Q: The target is methylmalonyl-CoA epimerase from Chloroflexota: MLSGNAPCTVRHLDHVCIAVKDIEETIAFYKKVFDITADPVEDISDQGVKGCLMTVGTSRIELIEPTDPNGGIARFIERKGEGLHHVALQVENIQEKLNALASEGVELIDKEAREGLSGTIAFLHPRATRGVLIELVEKQ

The starting nanobody, numbered sequentially like the target, is: QLQLVESGGGLVQAGGSMRLSCAASGSIDYSWMGWHRQAPGKQRELVAAIGDEPFNADDSVKGRFTISRDNTKNTVYLQMNSLKVEDTAVYYCARFFEWEGRLTYWGQGTQVTVSS

Here is the predicted structure of the unmutated complex.
Amino acid sequence: MLSGNAPCTVRHLDHVCIAVKDIEETIAFYKKVFDITADPVEDISDQGVKGCLMTVGTSRIELIEPTDPNGGIARFIERKGEGLHHVALQVENIQEKLNALASEGVELIDKEAREGLSGTIAFLHPRATRGVLIELVEKQ
Amino acid sequence: QLQLVESGGGLVQAGGSMRLSCAASGSIDYSWMGWHRQAPGKQRELVAAIGDEPFNADDSVKGRFTISRDNTKNTVYLQMNSLKVEDTAVYYCARFFEWEGRLTYWGQGTQVTVSS
């Protein structure tokens, strides 16, 4: 596929997301070691997590802590430990991009964009991306 | 739109065994599958789940219940041994991913009744 025909052009790397057991301890660690300051923690109860964003240059680090011990984030941590959960790529016109990806046969987790901590988001299925959980995000 | 259909429930005497099955209408690759139960007057609770490896969430079933999966048949199983009257409940199958903080896909449930 030629670059001029790409169904989902990316503006930049928006963030990496790290799943953690204790978000407040992690925030304190990042402040102490790297002098990185986190935005306030938000409880995203309809998604079973609490999370925050930390600006690092032009990109961000997202931290998520599961609030539902029976959900998938809790299972991720149990299986892999704390660590990198997903990579997010910033796009424009996210719903048009999702439709284009689907028409090209790229498997989606979210067929419809939805609201998340980082903006309007949608996940691609890791089967389509060589096992990497990739989020698309459109800000505003 | 994934559909999950539970089967294998019914009436069993205490001390007996039963195997529940959950057939998915599509691929269950990259997913966790789980069994939850809801006893009369109680909230639905996780019994066991399986990703690459099984996980038993409820200590009261540890050693008695075994979860397994067959991805070629898109099916997950719950083998229940040494059944007790307190295991009486509606058992629900669920599919979820490690990026979902809450469970969103449920079956319709199958009744398990354990008589003394």

A: Every structure and outcome here comes from computational prediction rather than an assay.

Q: Binder G51, in CDR2, makes no consistent contact with the target. Is G51F likely to hurt the interaction?

A: No, it is predicted to help. F51 lies against target R79, probably adding buried surface that glycine cannot offer. This mutant becomes the best design so far.

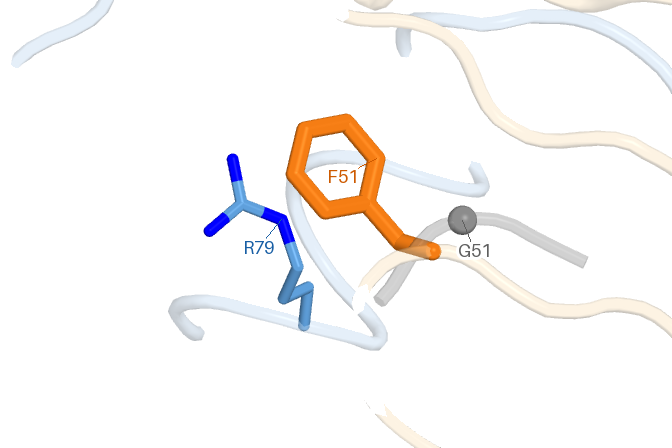
G51F near target R79, with the old residue gray, the new side chain orange and the target's residues blue. Only one of the repeated predictions is pictured each time, with dashes for its possible hydrogen bonds; the discussion ignores those that don't recur across predictions.

Q: Binder G101, in CDR3, grazes target Q47 to V49, D68 and G71 to I73. Is binding diminished in the G101M mutant?

A: Yes, predicted binding is greatly diminished, and the binder cannot be placed reliably. Methionine may be too large for a spot so closely surrounded by the target. G101 stays.

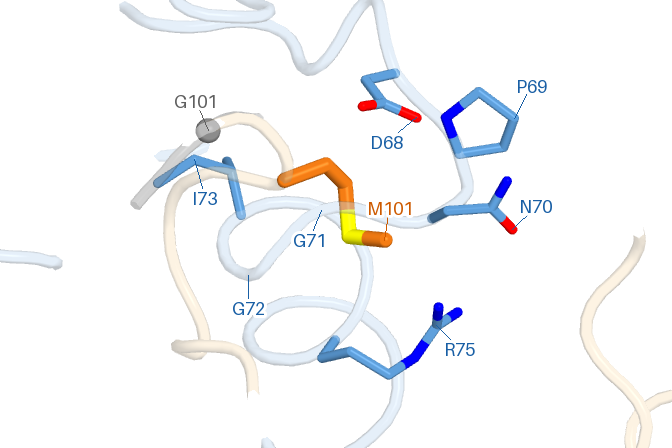
G101M laid onto the earlier pose, with target D68 to I73 and R75.

Q: Binder W99, in CDR3, rests against target I109, H125, P126 and L133. What is the verdict on W99E: tighter, looser or the same?

A: Much looser, by prediction, with no trustworthy bound arrangement. This largely nonpolar patch probably suits an aromatic ring far better than a carboxylate, which is costly to remove from water. The substitution is dropped.

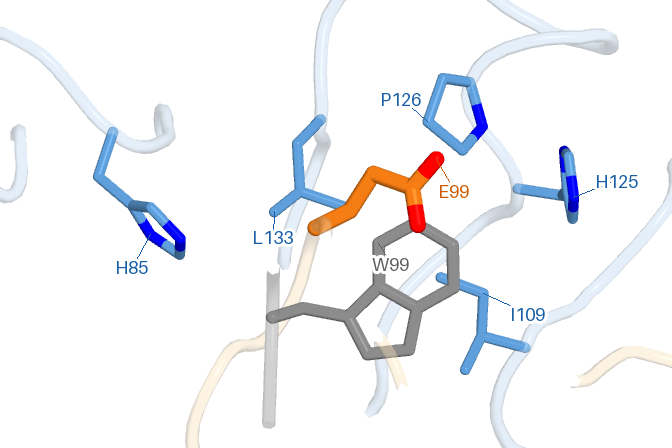
W99E with target H85, I109, H125, P126 and L133.

Q: Binder N56, in CDR2, has no stable target contact. Would N56F make a stronger or weaker binder?

A: Stronger, as modelled, and it joins G51F in the best design so far. F56 makes no lasting contact either. Elsewhere, binder S27 gains a hydrogen bond to target R127, while binder Y30 and F55 meet target G131 and R75, respectively. The effect may be indirect, through loop positioning, but the contacts do not establish how.

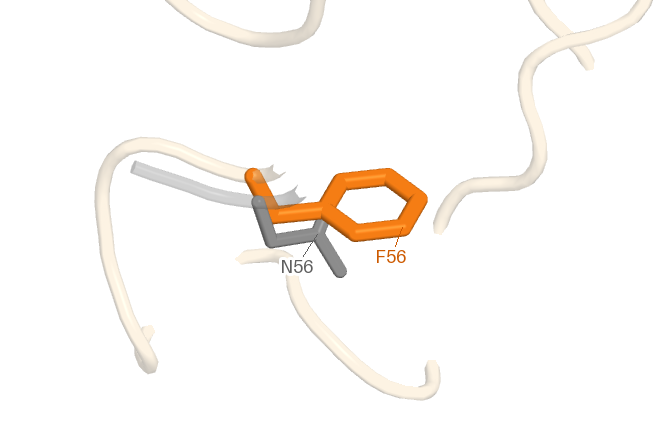
N56F, with no target residue close enough to draw.

Q: In that design, binder W99 touches target I109, P126 and L133. Is W99Y likely to hurt?

A: No, it is expected to help. Y99 keeps target I109 and L133 and trades P126 for F123. Binder F97 now meets target I109, H125 and P126, while binder Y30 loses H125. The smaller ring may let the neighboring aromatics share the patch better. The best design so far is now G51F/N56F/W99Y.

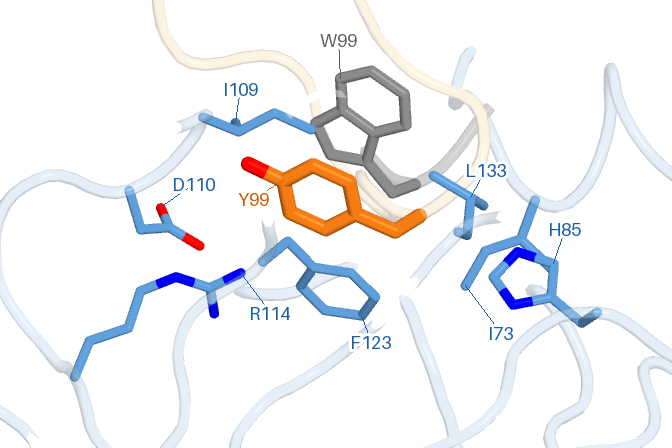
W99Y with target residues including I109, F123 and L133.

Q: Binder F55, in CDR2, leans on target R75 and E78, both in a helix. Is binding diminished with F55Y?

A: No, predicted binding is about the same. Y55 keeps both partners, and binder R102 gains a hydrogen bond to the backbone of target S45. The ring seems to do the work, with little added by the hydroxyl. F55 stays.

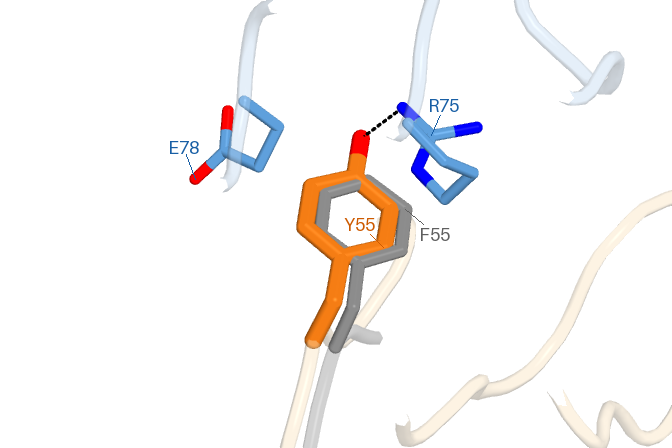
F55Y with target R75 and E78.

Q: Binder G101 still brushes target Q47, G48, D68 and G71 to I73. Is G101R tighter, looser or the same?

A: Far looser in the prediction, which finds no dependable placement. Like methionine, arginine probably needs more room than this site allows, even with the acidic target D68 nearby. Glycine is retained.

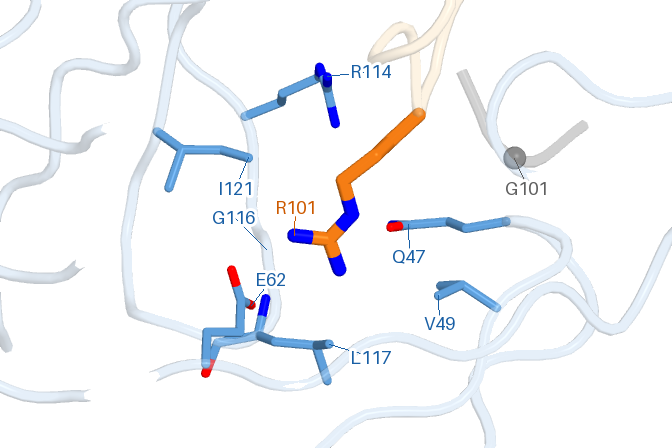
G101R laid onto the earlier pose, with target residues including Q47, V49, E62 and R114.

Q: Binder E98, in CDR3, forms a salt bridge with target R79, touches F76, and hydrogen-bonds through its backbone to H85 and the I73 backbone. Would E98W bind more strongly or more weakly?

A: Much more weakly, as computed, and the bound geometry becomes uncertain. Tryptophan removes the charge that pairs with target R79, and its bulk may also disturb the backbone bonds. E98 stays.

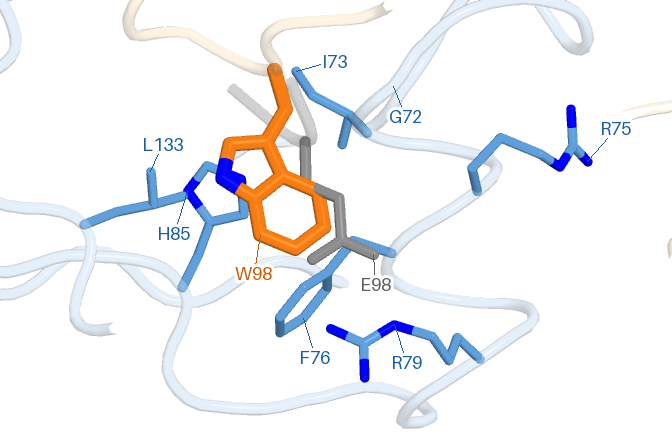
E98W laid onto the earlier pose, with target residues including I73, F76, R79 and H85.

Q: Binder F97, in CDR3, sits against target I109, H125 and P126. Is F97Y likely to hurt the interaction?

A: No, the predicted interaction stays about the same. Y97 keeps those partners and adds a hydrogen bond to target H125. That bond may only repay the cost of taking the hydroxyl out of water. F97 remains.

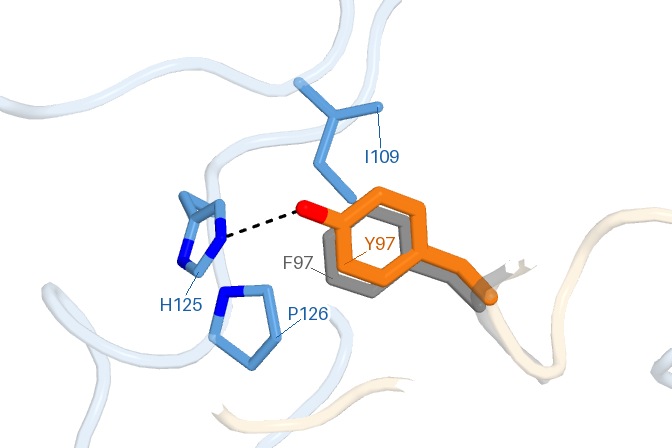
F97Y with target I109, H125 and P126.

Q: Binder E98 pairs with target R79 and also contacts I73, F76 and H85. Is binding diminished by the similarly sized substitution E98Q?

A: Yes, predicted binding falls sharply, and no convincing complex emerges. Glutamine keeps nearly the same shape without the charge, so this mutant, together with E98W, suggests that the salt bridge to target R79 matters greatly. Glutamate is kept.

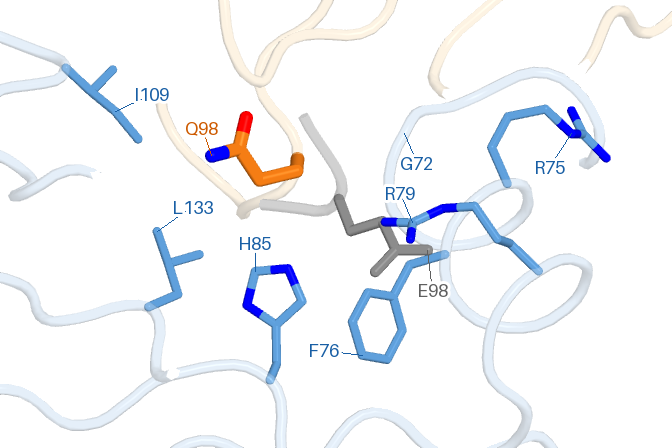
E98Q with target residues including R75, F76, R79 and H85.

Q: Back at binder G101, lightly touching target Q47, G48, D68 and G71 to I73, what is the verdict on G101N?

A: Much looser, as modelled. N101 touches target Q47, shares a backbone hydrogen bond with it, and hydrogen-bonds to D68. Binder E100 also gains target Q47 and a salt bridge to R114. However, the backbone bonds from binder E98 and E100 to target I73 and G72 disappear. Target R127 loses its salt bridge with binder D29 and now lies near the positive binder R95.

All three replacements suggest that glycine's small size or backbone freedom lets the loop seat properly. G101 stays.

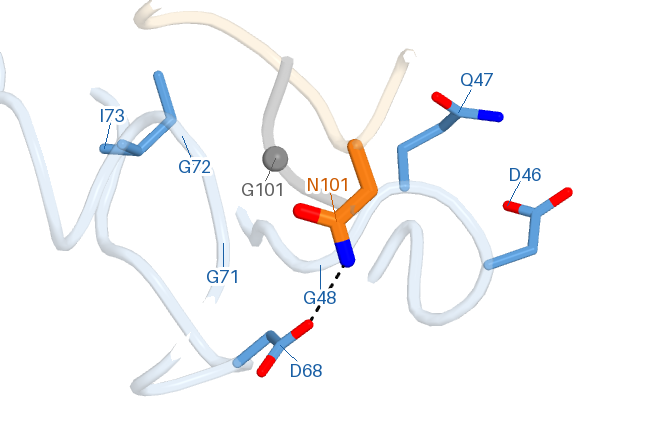
G101N with target residues including Q47, D68, G72 and I73.

Q: Binder D29, in CDR1, makes that salt bridge to target R127. Would D29Y give a stronger or weaker binder?

A: A far weaker one is predicted. Y29 lies against target R127 but cannot pair with its charge. Binder F96 loses target G72, binder F97 loses target P126, and binder E98 loses its backbone bond to target I73. The salt bridge may help hold the whole binder in position, so D29 stays.

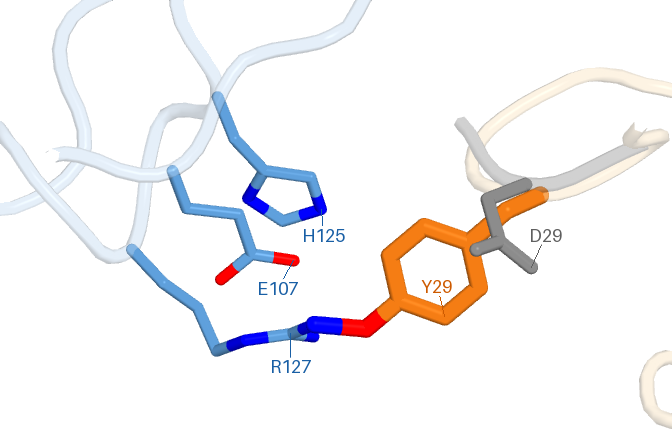
D29Y with target E107, H125 and R127, the old binder laid onto the new pose.

Q: Binder W32, in CDR1, lies against target R75 and R79. Is W32L likely to hurt?

A: Yes, it is expected to hurt badly, leaving the binder's position unresolved. A broad aromatic face suits arginine through stacking and cation–π attraction, which leucine's hydrophobicity probably cannot replace. W32 is retained.

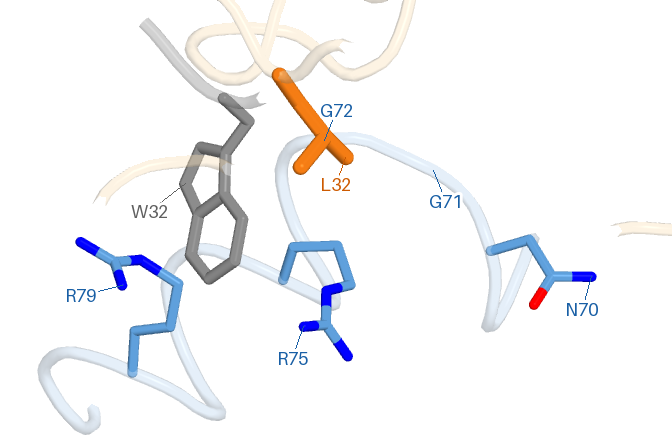
W32L with target N70 to G72, R75 and R79.

Q: Binder F55 contacts target R75 and E78. Is binding diminished in the F55S mutant?

A: Yes, computed binding is greatly diminished, with no reliable arrangement to inspect. Since tyrosine is tolerated and serine is not, this position probably needs a ring large enough to cover those long target side chains. F55 remains.

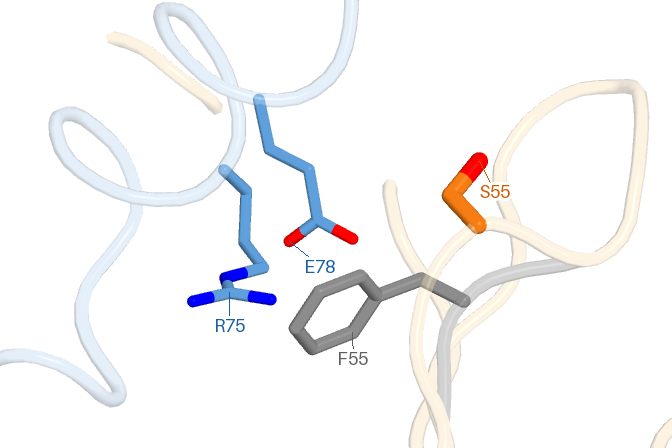
F55S with target R75 and E78.

Q: Binder E100, in CDR3, shares a backbone hydrogen bond with target G72. Is E100H tighter, looser or the same?

A: Looser, by prediction. H100 touches target Q47, V49, I73 and F123, and binder L103 reaches target I109. But the bond to target G72 goes, as do the backbone bonds from binder E98 and R102 to target I73 and Q47. Binder F97 also loses target P126, and binder R95 approaches the like-charged target R127. The extra packing apparently cannot make up for these changes. E100 stays.

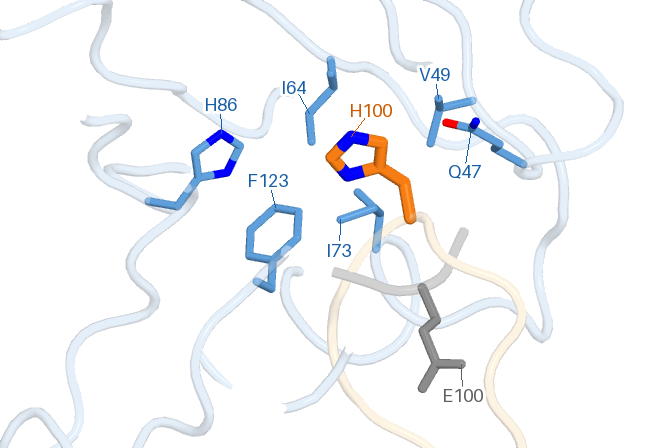
E100H with target residues including Q47, V49, I73 and F123.

Q: Binder F96, in CDR3, nestles against target G71, G72 and R75. Would F96Y be stronger or weaker?

A: Much weaker, as predicted, with no well-defined binding mode. Target glycines let a ring come close to the backbone, so there may be neither room nor a partner for an added hydroxyl. The substitution is dropped.

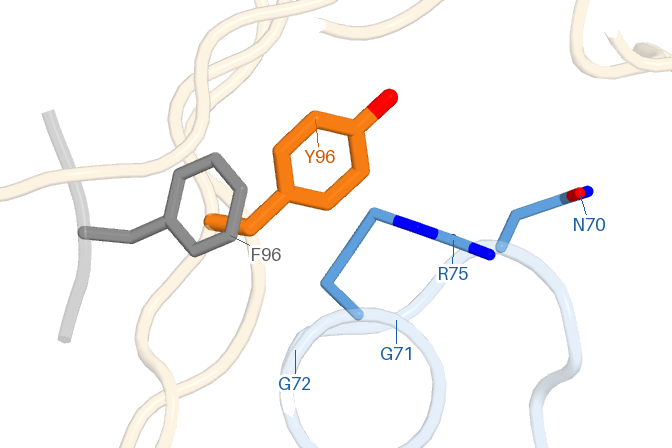
F96Y with target N70, G71, G72 and R75.

Q: Which design ranks best overall?

A: G51F/N56F/W99Y, which has a confidently modelled interface and is predicted to bind far better than the start. Its sequence is: QLQLVESGGGLVQAGGSMRLSCAASGSIDYSWMGWHRQAPGKQRELVAAIFDEPFFADDSVKGRFTISRDNTKNTVYLQMNSLKVEDTAVYYCARFFEYEGRLTYWGQGTQVTVSS

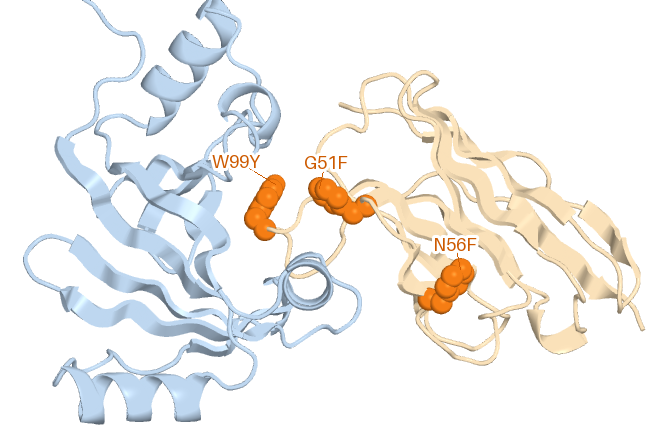
The whole final complex, with the target pale blue, the binder pale orange and the side chains that differ from the start as orange spheres.

Q: What does this target want from a binder?

A: The predictions favor a CDR3 seated closely against the target's backbone, with binder E98, E100 and R102 making backbone hydrogen bonds to target I73, G72 and Q47, and glycine at binder position 101. They also favor acidic side chains at binder positions 29 and 98, paired with target R127 and R79.

Around these, they favor aromatic rings. Binder W32, F51 and F55 cover the target helix bearing R75, E78 and R79, and binder F96 fits against target G71 and G72. Binder F97 and Y99 share the patch formed by target I109, F123, H125, P126 and L133. Tyrosine serves about as well as phenylalanine at binder positions 55 and 97, and phenylalanine at 56 seems to help indirectly.

On the binder, the predictions argue against adding a side chain at 101, removing the charge at 29 or 98, losing the ring at 32, 55 or 99, adding a hydroxyl at 96, and placing histidine at 100. In these mutants, new contacts do not pay when they come at the expense of CDR3's backbone hydrogen bonds.